# Designing a minibinder against S-adenosylmethionine decarboxylase proenzyme

The target is S-adenosylmethionine decarboxylase proenzyme from Eubacteriales.

Target sequence: MAYQLFLDLYDCNKNKIDDLELVTEIAHKAISDIGAYIVEECSHKFSPIGITYIAVISTSHFSIHTWPEYGYAAIDIFSCDKKIPDSIGEFLKNAFEAKSIKQNRFNRDIKGGA

Starting binder: GPQSEAERRAERRRLRMEILSVEYFIESLENDIAALEAMEEEDPKFAKQRKERIEFEQKMKNRLERRLARLERELAEVEAQ

Co-folded model of the target and the binder:
């Protein structure tokens, strides 16, 4: 069974979600909390503002997309072998100082898809 | 021997899990690109930002497609011994 978490973070600290170094540090902490290691990562800071961070994590993946113009961040976590910790949403909310979050968790059928 | 077979079985399982993860990631990027392409943005600086986002995600998708091809070759090699 694979595990999927989609997070929407609202009313974030606009400076923190536009700080590439900080976004990267927070992503590394979240990935570490899942118990995985980074195979490949790539990020980009867009003009005039906004960031995408992407990581391939052996049998998993992790992404963060930020829109500082809206105070918004979208986070996608896929974990093929390990459950995503229940605490990850609160950690990310606090790290980016979001006023609210929306979490959607799904189990993905590894072999039974149609 | 039996240890070699167990190692091959574990390696095949790992490769299949990596392939699955990369396949879902490519799908996610395709969905992101489609959503960005459907947006309308009148402010020139944010129209440019949208274009930059699409370009970056397309580049990452291409890198993941190459990774997928490498993983599929590795799996075939393990299966052929």
């Amino acid at each position: 069974m694979a595990y999927q978490l989609f997070l929407d973070l609202y009313d974030c600290n606009k400076n923190k979600i536009d700080d590439l170094e900080l976004v990267t540090e927070i992503a590394h902490k979240a990935i570490s909390d899942i118990g995985a290691y980074i195979v490949e990562e790539c990020s980009h800071k867009f003009s005039p503002i906004g960031i995408t961070y992407i990581a391939v994590i052996s049998t998993s993946h992790f992404s963060i997309h930020t829109w500082p113009e809206y105070g918004y961040a979208a986070i996608d976590i896929f974990s093929c072998d390990k459950k995503i910790p229940d605490s990850i949403g609160e950690f990310l909310k606090n790290a980016f100082e979001a006023k609210s979050i929306k979490q959607n968790r799904f189990n993905r059928d590894i072999k039974g898809g149609a | 021997g039996p240890q070699s077979e167990a190692e091959r079985r574990a390696e095949r399982r790992r490769l299949r899990m990596e392939i699955l993860s990369v396949e879902y990631f490519i799908e996610s990027l395709e969905n992101d690109i489609a959503a960005l392409e459907a947006m309308e943005e009148e402010d020139p600086k944010f129209a440019k930002q949208r274009k930059e986002r699409i370009e970056f995600e397309q580049k990452m998708k291409n890198r993941l497609e190459r990774r997928l091809a490498r993983l599929e070759r590795e799996l075939a090699e393990v299966e052929a011994q």

Every structure here is modelled, and every statement about binding is a prediction drawn from a computed interface rather than a measurement.

## Y24V, D32H and M60A

Problem: What do Y24V and D32H in the binder's first helix, with M60A in its second, do to the complex?

Solution: They are predicted to stabilize it, and this variant becomes the working design. His32 packs against target His65 and Trp67, whereas aspartate only grazed His65. Val24 keeps target Phe78 but loses Arg108, and Ala60 withdraws from target Cys42 and Ile54. The new aromatic packing may outweigh those losses.

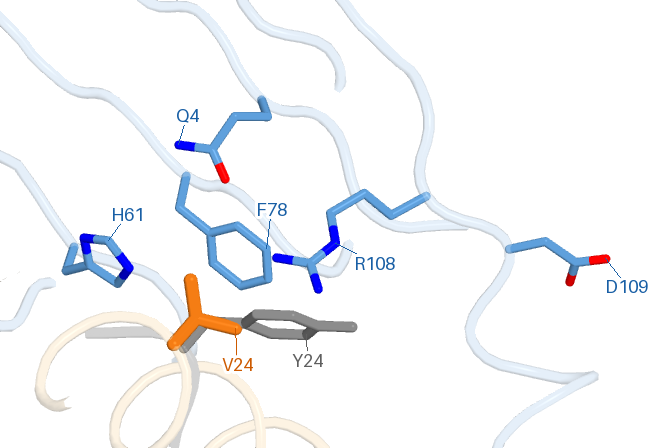
Y24V near target Phe78 and Arg108, with the old side chain gray, the new one orange and target residues blue. Here and below, any dashes link polar atoms that lie close in one sampled model; some don't hold up in repeat predictions, and the text doesn't count them.

## F46L and Q49E

Problem: How do F46L and Q49E, both in the second helix, fare?

Solution: The pair is predicted to destabilize the complex greatly. Binder Leu46 loses the ring's packing on target Pro48 and Ile49. Glu49 gives up glutamine's hydrogen bonds to target Glu69 and the Ile49 backbone, and its negative charge probably repels Glu69.

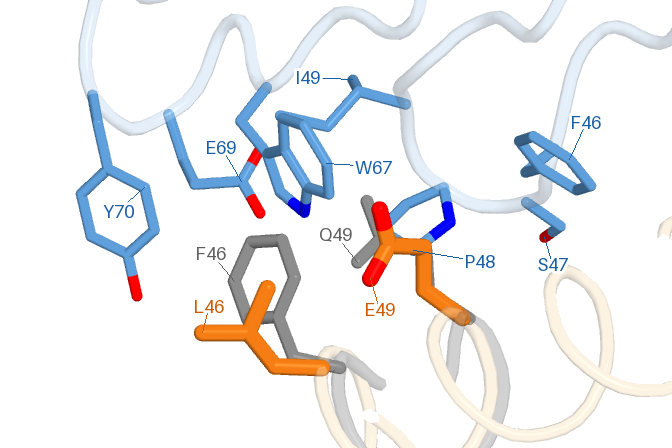
F46L and Q49E beside target Pro48, Ile49 and Glu69.

## Q49S and R63Y

Problem: What follows from Q49S with R63Y?

Solution: They are predicted to destabilize the complex sharply. Ser49 still bonds to the target's Ile49 backbone but no longer reaches Ser47 or Glu69. Tyr63 rests against target Glu40 without arginine's salt bridge. Either loss could matter.

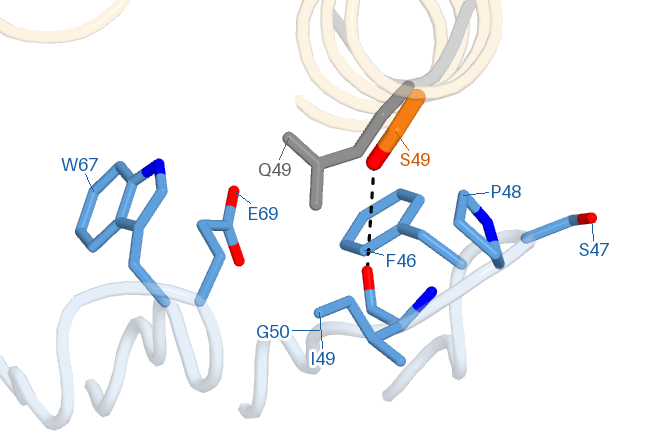
Q49S with target Ser47, Ile49 and Glu69.

## R14I, F25Y and E52G

Problem: Does the combination of R14I, F25Y and E52G help?

Solution: It is predicted to destabilize the complex. Tyr25 keeps its packing and adds hydrogen bonds to the target backbone at Ala55 and Phe62. Gly52, however, loses glutamate's bond to the target's Ser47 backbone, and glycine favors helices poorly. Ile14, like arginine, only brushes target Thr59.

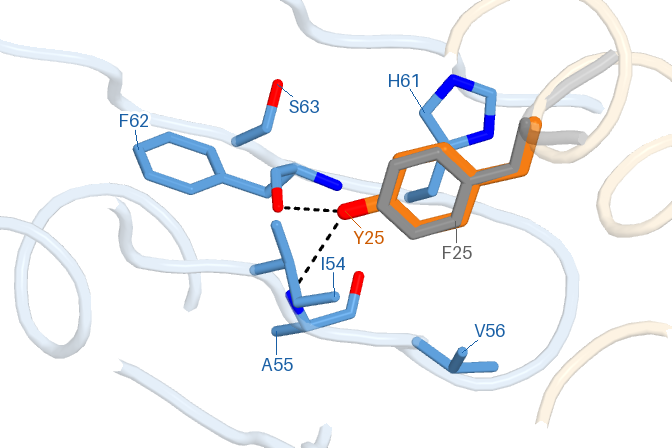
F25Y among target Ile54, Ala55, Val56 and Phe62.

## S21E and K48V

Problem: What happens with S21E in the first helix and K48V in the second?

Solution: This variant is predicted to destabilize the complex. Glu21 loses serine's hydrogen bonds to target Ser60 and His61, along with packing on Phe78. That seems the likelier cause, since Val48 surrenders only a faint contact with target Ser47.

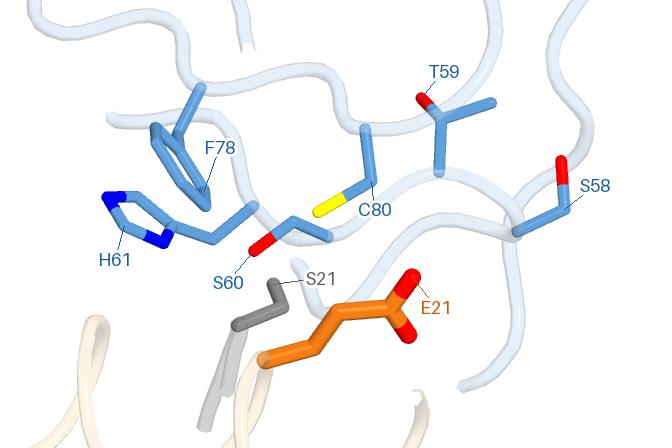
S21E beside target Ser60, His61 and Phe78.

## E52N and F56Y

Problem: Are the modest changes E52N and F56Y tolerated?

Solution: Together they are predicted to destabilize the complex. Asn52 keeps target Phe46 but lets go of Ser47. Tyr56 gains a hydrogen bond to the target's Ser43 backbone while losing Cys42, apparently too little compensation.

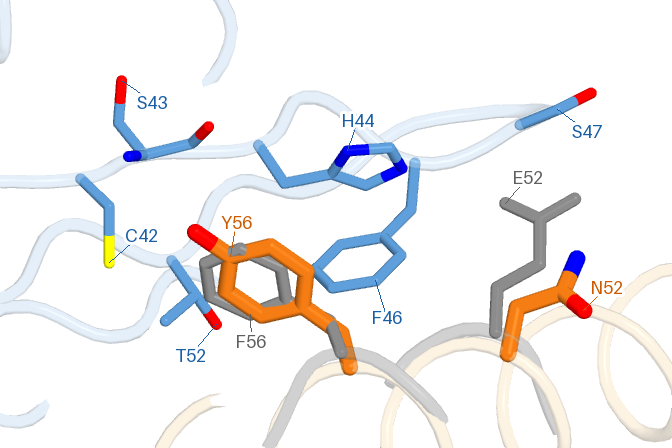
E52N and F56Y against target Cys42, Ser43, Phe46 and Ser47.

## L20Y and F56S

Problem: What if L20Y adds a ring while F56S removes one?

Solution: The exchange is predicted to destabilize the complex. Tyr20 covers target Phe78 and Ile110, as leucine did. Small, polar Ser56 retains target His44 and Phe46 but abandons Cys42, Ser43 and Thr52, probably leaving that surface poorly covered.

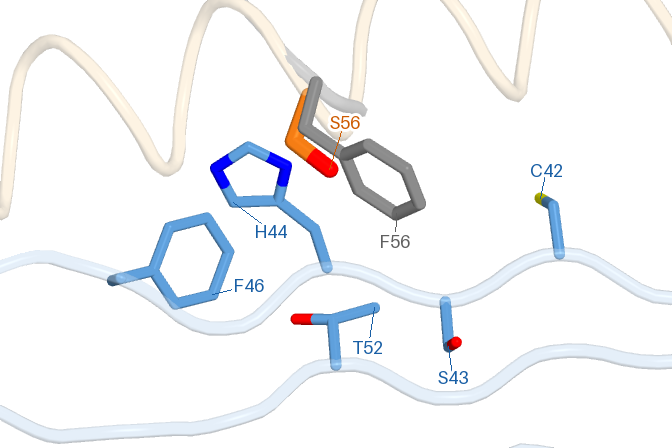
F56S facing target Cys42, Ser43, His44, Phe46 and Thr52.

## V24Y and F25E

Problem: How does the first helix take V24Y and F25E?

Solution: These mutations are predicted to destabilize the complex severely. Tyr24 gains hydrogen bonds to target Gln4 and Arg108, but Glu25 loses target Ile54, Val56 and Ser63, keeping only His61. A charge likely suits this largely hydrophobic patch badly.

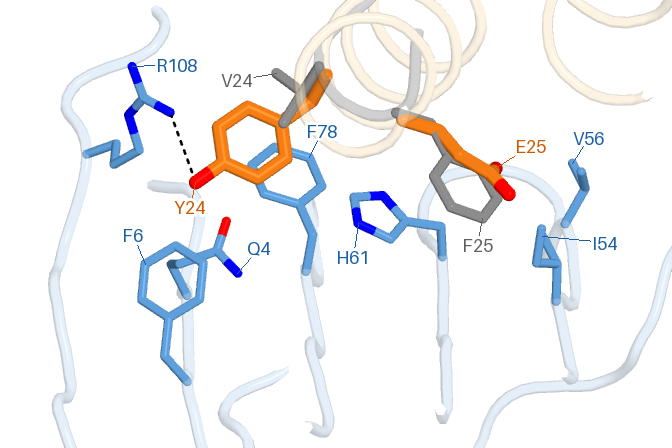
V24Y and F25E with target Gln4, Ile54, Val56, His61 and Arg108.

## L20Y and S21N

Problem: What does L20Y do when paired with S21N?

Solution: The pair is predicted to stabilize the complex and joins the working design. Asn21 extends serine's hydrogen bonding to the target backbone at Ser58, Ser60 and His61, and packs on Thr59. Its amide can both donate and accept bonds, which plausibly suits this loop and strand. Tyr20 adds a bond to target Arg108, so both may contribute.

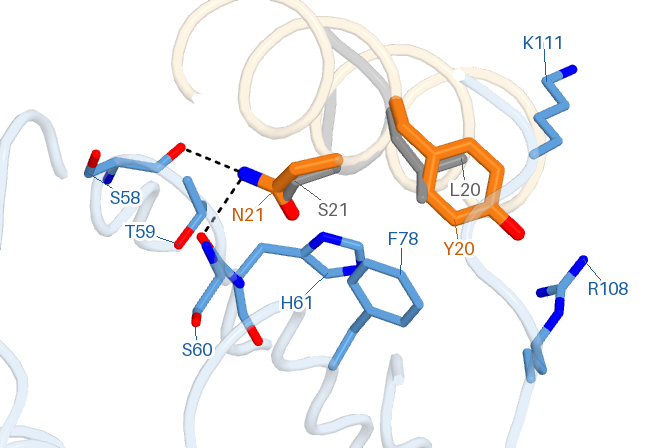
L20Y and S21N near target Ser58, Ser60, His61 and Arg108.

## M17L, H32D and Q49R

Problem: What is the net effect of M17L, H32D and Q49R?

Solution: They are predicted to leave stability about the same, so the working design stands. Leu17 adds packing on target Ile110, and Arg49 replaces the hydrogen bond to target Glu69 with a salt bridge. Asp32 loses target Trp67 and scarcely meets His65. Gains and losses may cancel.

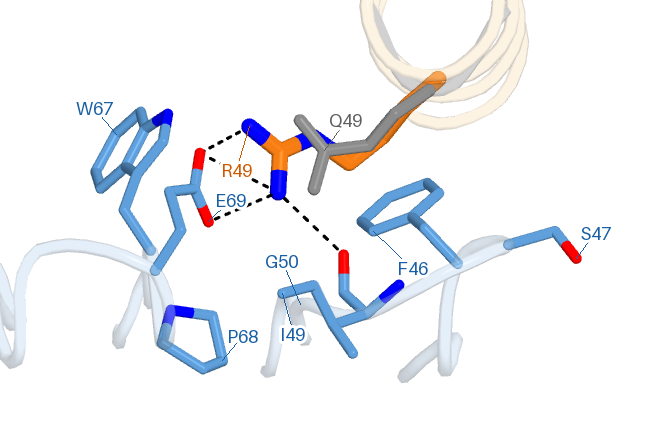
Q49R beside target Phe46, Ile49 and Glu69.

## R14Y and R67H

Problem: What comes of replacing arginines through R14Y and R67H?

Solution: This variant is predicted to stabilize the complex and becomes the working design. Tyr14 packs on target Thr59, which arginine only skimmed, and hydrogen-bonds to Ser58. His67 trades target Val56 for Glu40. Binder Glu18 also gains a bond to target Ser58, and binder Arg70 a salt bridge to target Glu40, though binder Tyr20 loses target Arg108. The benefit may come from either helix.

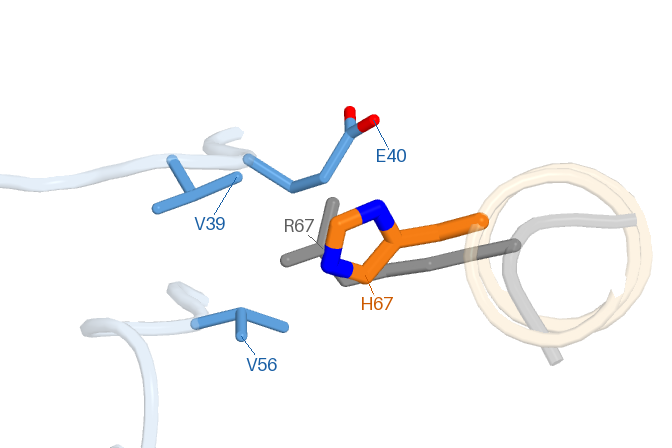
R67H with target Val39, Glu40 and Val56.

## F25A, F46Y and Q49R

Problem: How does Q49R fare alongside F25A and F46Y?

Solution: The trio is predicted to destabilize the complex heavily. Arg49 again bridges to target Glu69, and binder Tyr46 packs much as phenylalanine did. The likelier cause is Ala25, which leaves target Ile54, Val56 and Ser63 uncovered. Binder Tyr14 and Met17 also lose target Thr59.

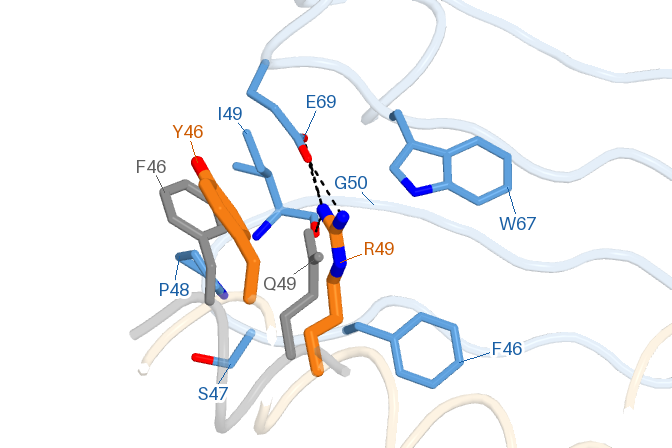
F46Y and Q49R near target Pro48, Ile49 and Glu69.

## F25Y and H32D

Problem: What happens when F25Y meets H32D?

Solution: They are predicted to destabilize the complex markedly. Tyr25 bonds to the target's Phe62 backbone but loses Ser63, while Asp32 forfeits histidine's packing on target His65 and Trp67. Both variants containing Tyr25 fare worse, hinting that its hydroxyl is unwelcome, though neither isolates it.

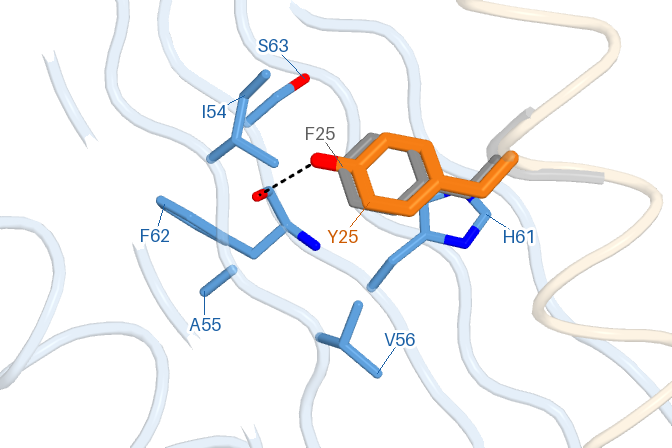
F25Y among target Ile54, Val56, Phe62 and Ser63.

## N21F and R63K

Problem: Do N21F and R63K improve the interface?

Solution: They are predicted to destabilize the complex greatly. Phe21 packs on target Ser60 and Cys80, but its ring cannot reproduce asparagine's hydrogen bonds. Binder Tyr14 and Met17 lose target Thr59, suggesting that the bulk displaces the helix. Lys63 preserves the salt bridge to target Glu40 but drops the bond to the Glu41 backbone.

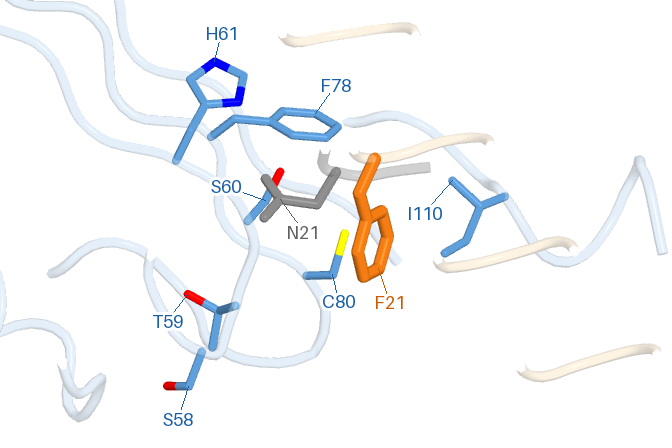
N21F beside target Thr59, Ser60, His61 and Cys80.

## N21H, F46N and E52D

Problem: What about the polar substitutions N21H, F46N and E52D?

Solution: The set is predicted to destabilize the complex strongly. His21 packs on target Thr59, Ser60, Phe78 and Cys80 without any of asparagine's hydrogen bonds. Binder Asn46 loses target Pro48, and the shorter Asp52 loses target Ser47. With both helices giving up contacts, the cause may be shared.

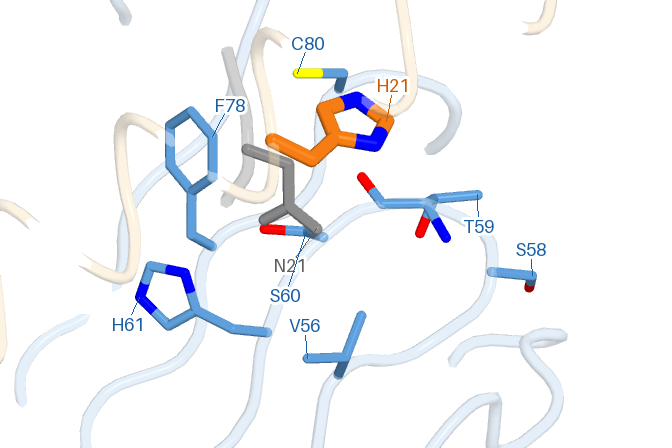
N21H near target Thr59, Ser60, Phe78 and Cys80.

## R16F and A60M

Problem: What results from R16F together with A60M, which restores the original methionine?

Solution: The pair is predicted to destabilize the complex sharply. Met60 regains packing on target Cys42 and Ile54, while Phe16 loses only arginine's fleeting contact with target Gly113 and Ala114. Binder Tyr14, Glu18 and Asn21 lose their bonds to target Ser58. The mutated residues' own contacts do not explain so large a drop.

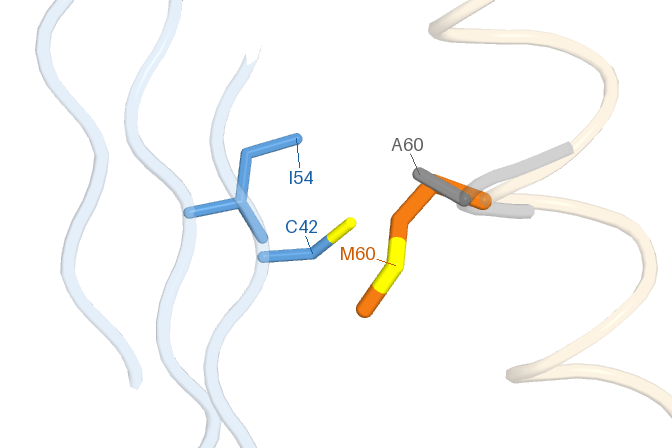
A60M facing target Cys42 and Ile54.

## What this target wants from a binder

The best design carries R14Y, L20Y, S21N, Y24V, D32H, M60A and R67H. It is predicted to stabilize the complex greatly relative to the start, with a confidently modelled interface.

Final binder: GPQSEAERRAERRYLRMEIYNVEVFIESLENHIAALEAMEEEDPKFAKQRKERIEFEQKAKNRLERHLARLERELAEVEAQ

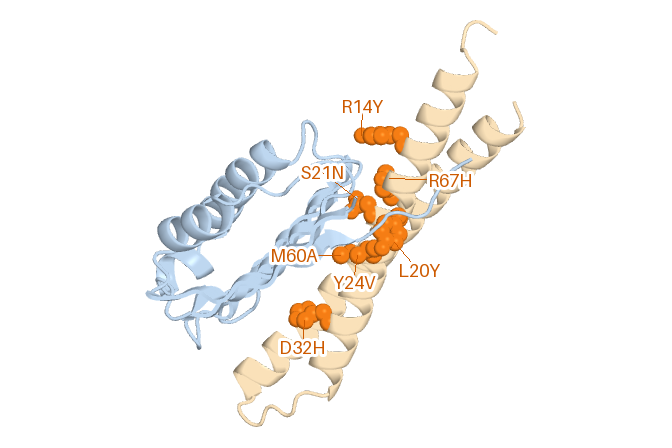
The final complex, with the target pale blue, the binder pale orange and side chains that differ from the start as orange spheres.

Because mutations always come in groups, each positional preference is an inference. On the binder's first helix, the predictions favor a compact hydrogen-bonding residue at 21, especially asparagine, against target Ser58 through His61. They favor phenylalanine at 25 over target Ile54 and Val56, histidine at 32 against target His65 and Trp67, and tyrosine at 14 beside target Ser58 and Thr59.

On the second helix, they favor binder Phe46 on target Pro48, binder Phe56 across target Cys42 through Phe46, and binder Glu52 reaching the target's Ser47 backbone. Position 49 suits glutamine, or perhaps arginine, facing target Glu69. Binder Arg63 and Arg70 complement target Glu40, and position 60 may be best kept small.

The predictions disfavor rings or glutamate at binder position 21, small or polar replacements for Phe25 and Phe56, shorter side chains at 52, and a negative charge facing target Glu69.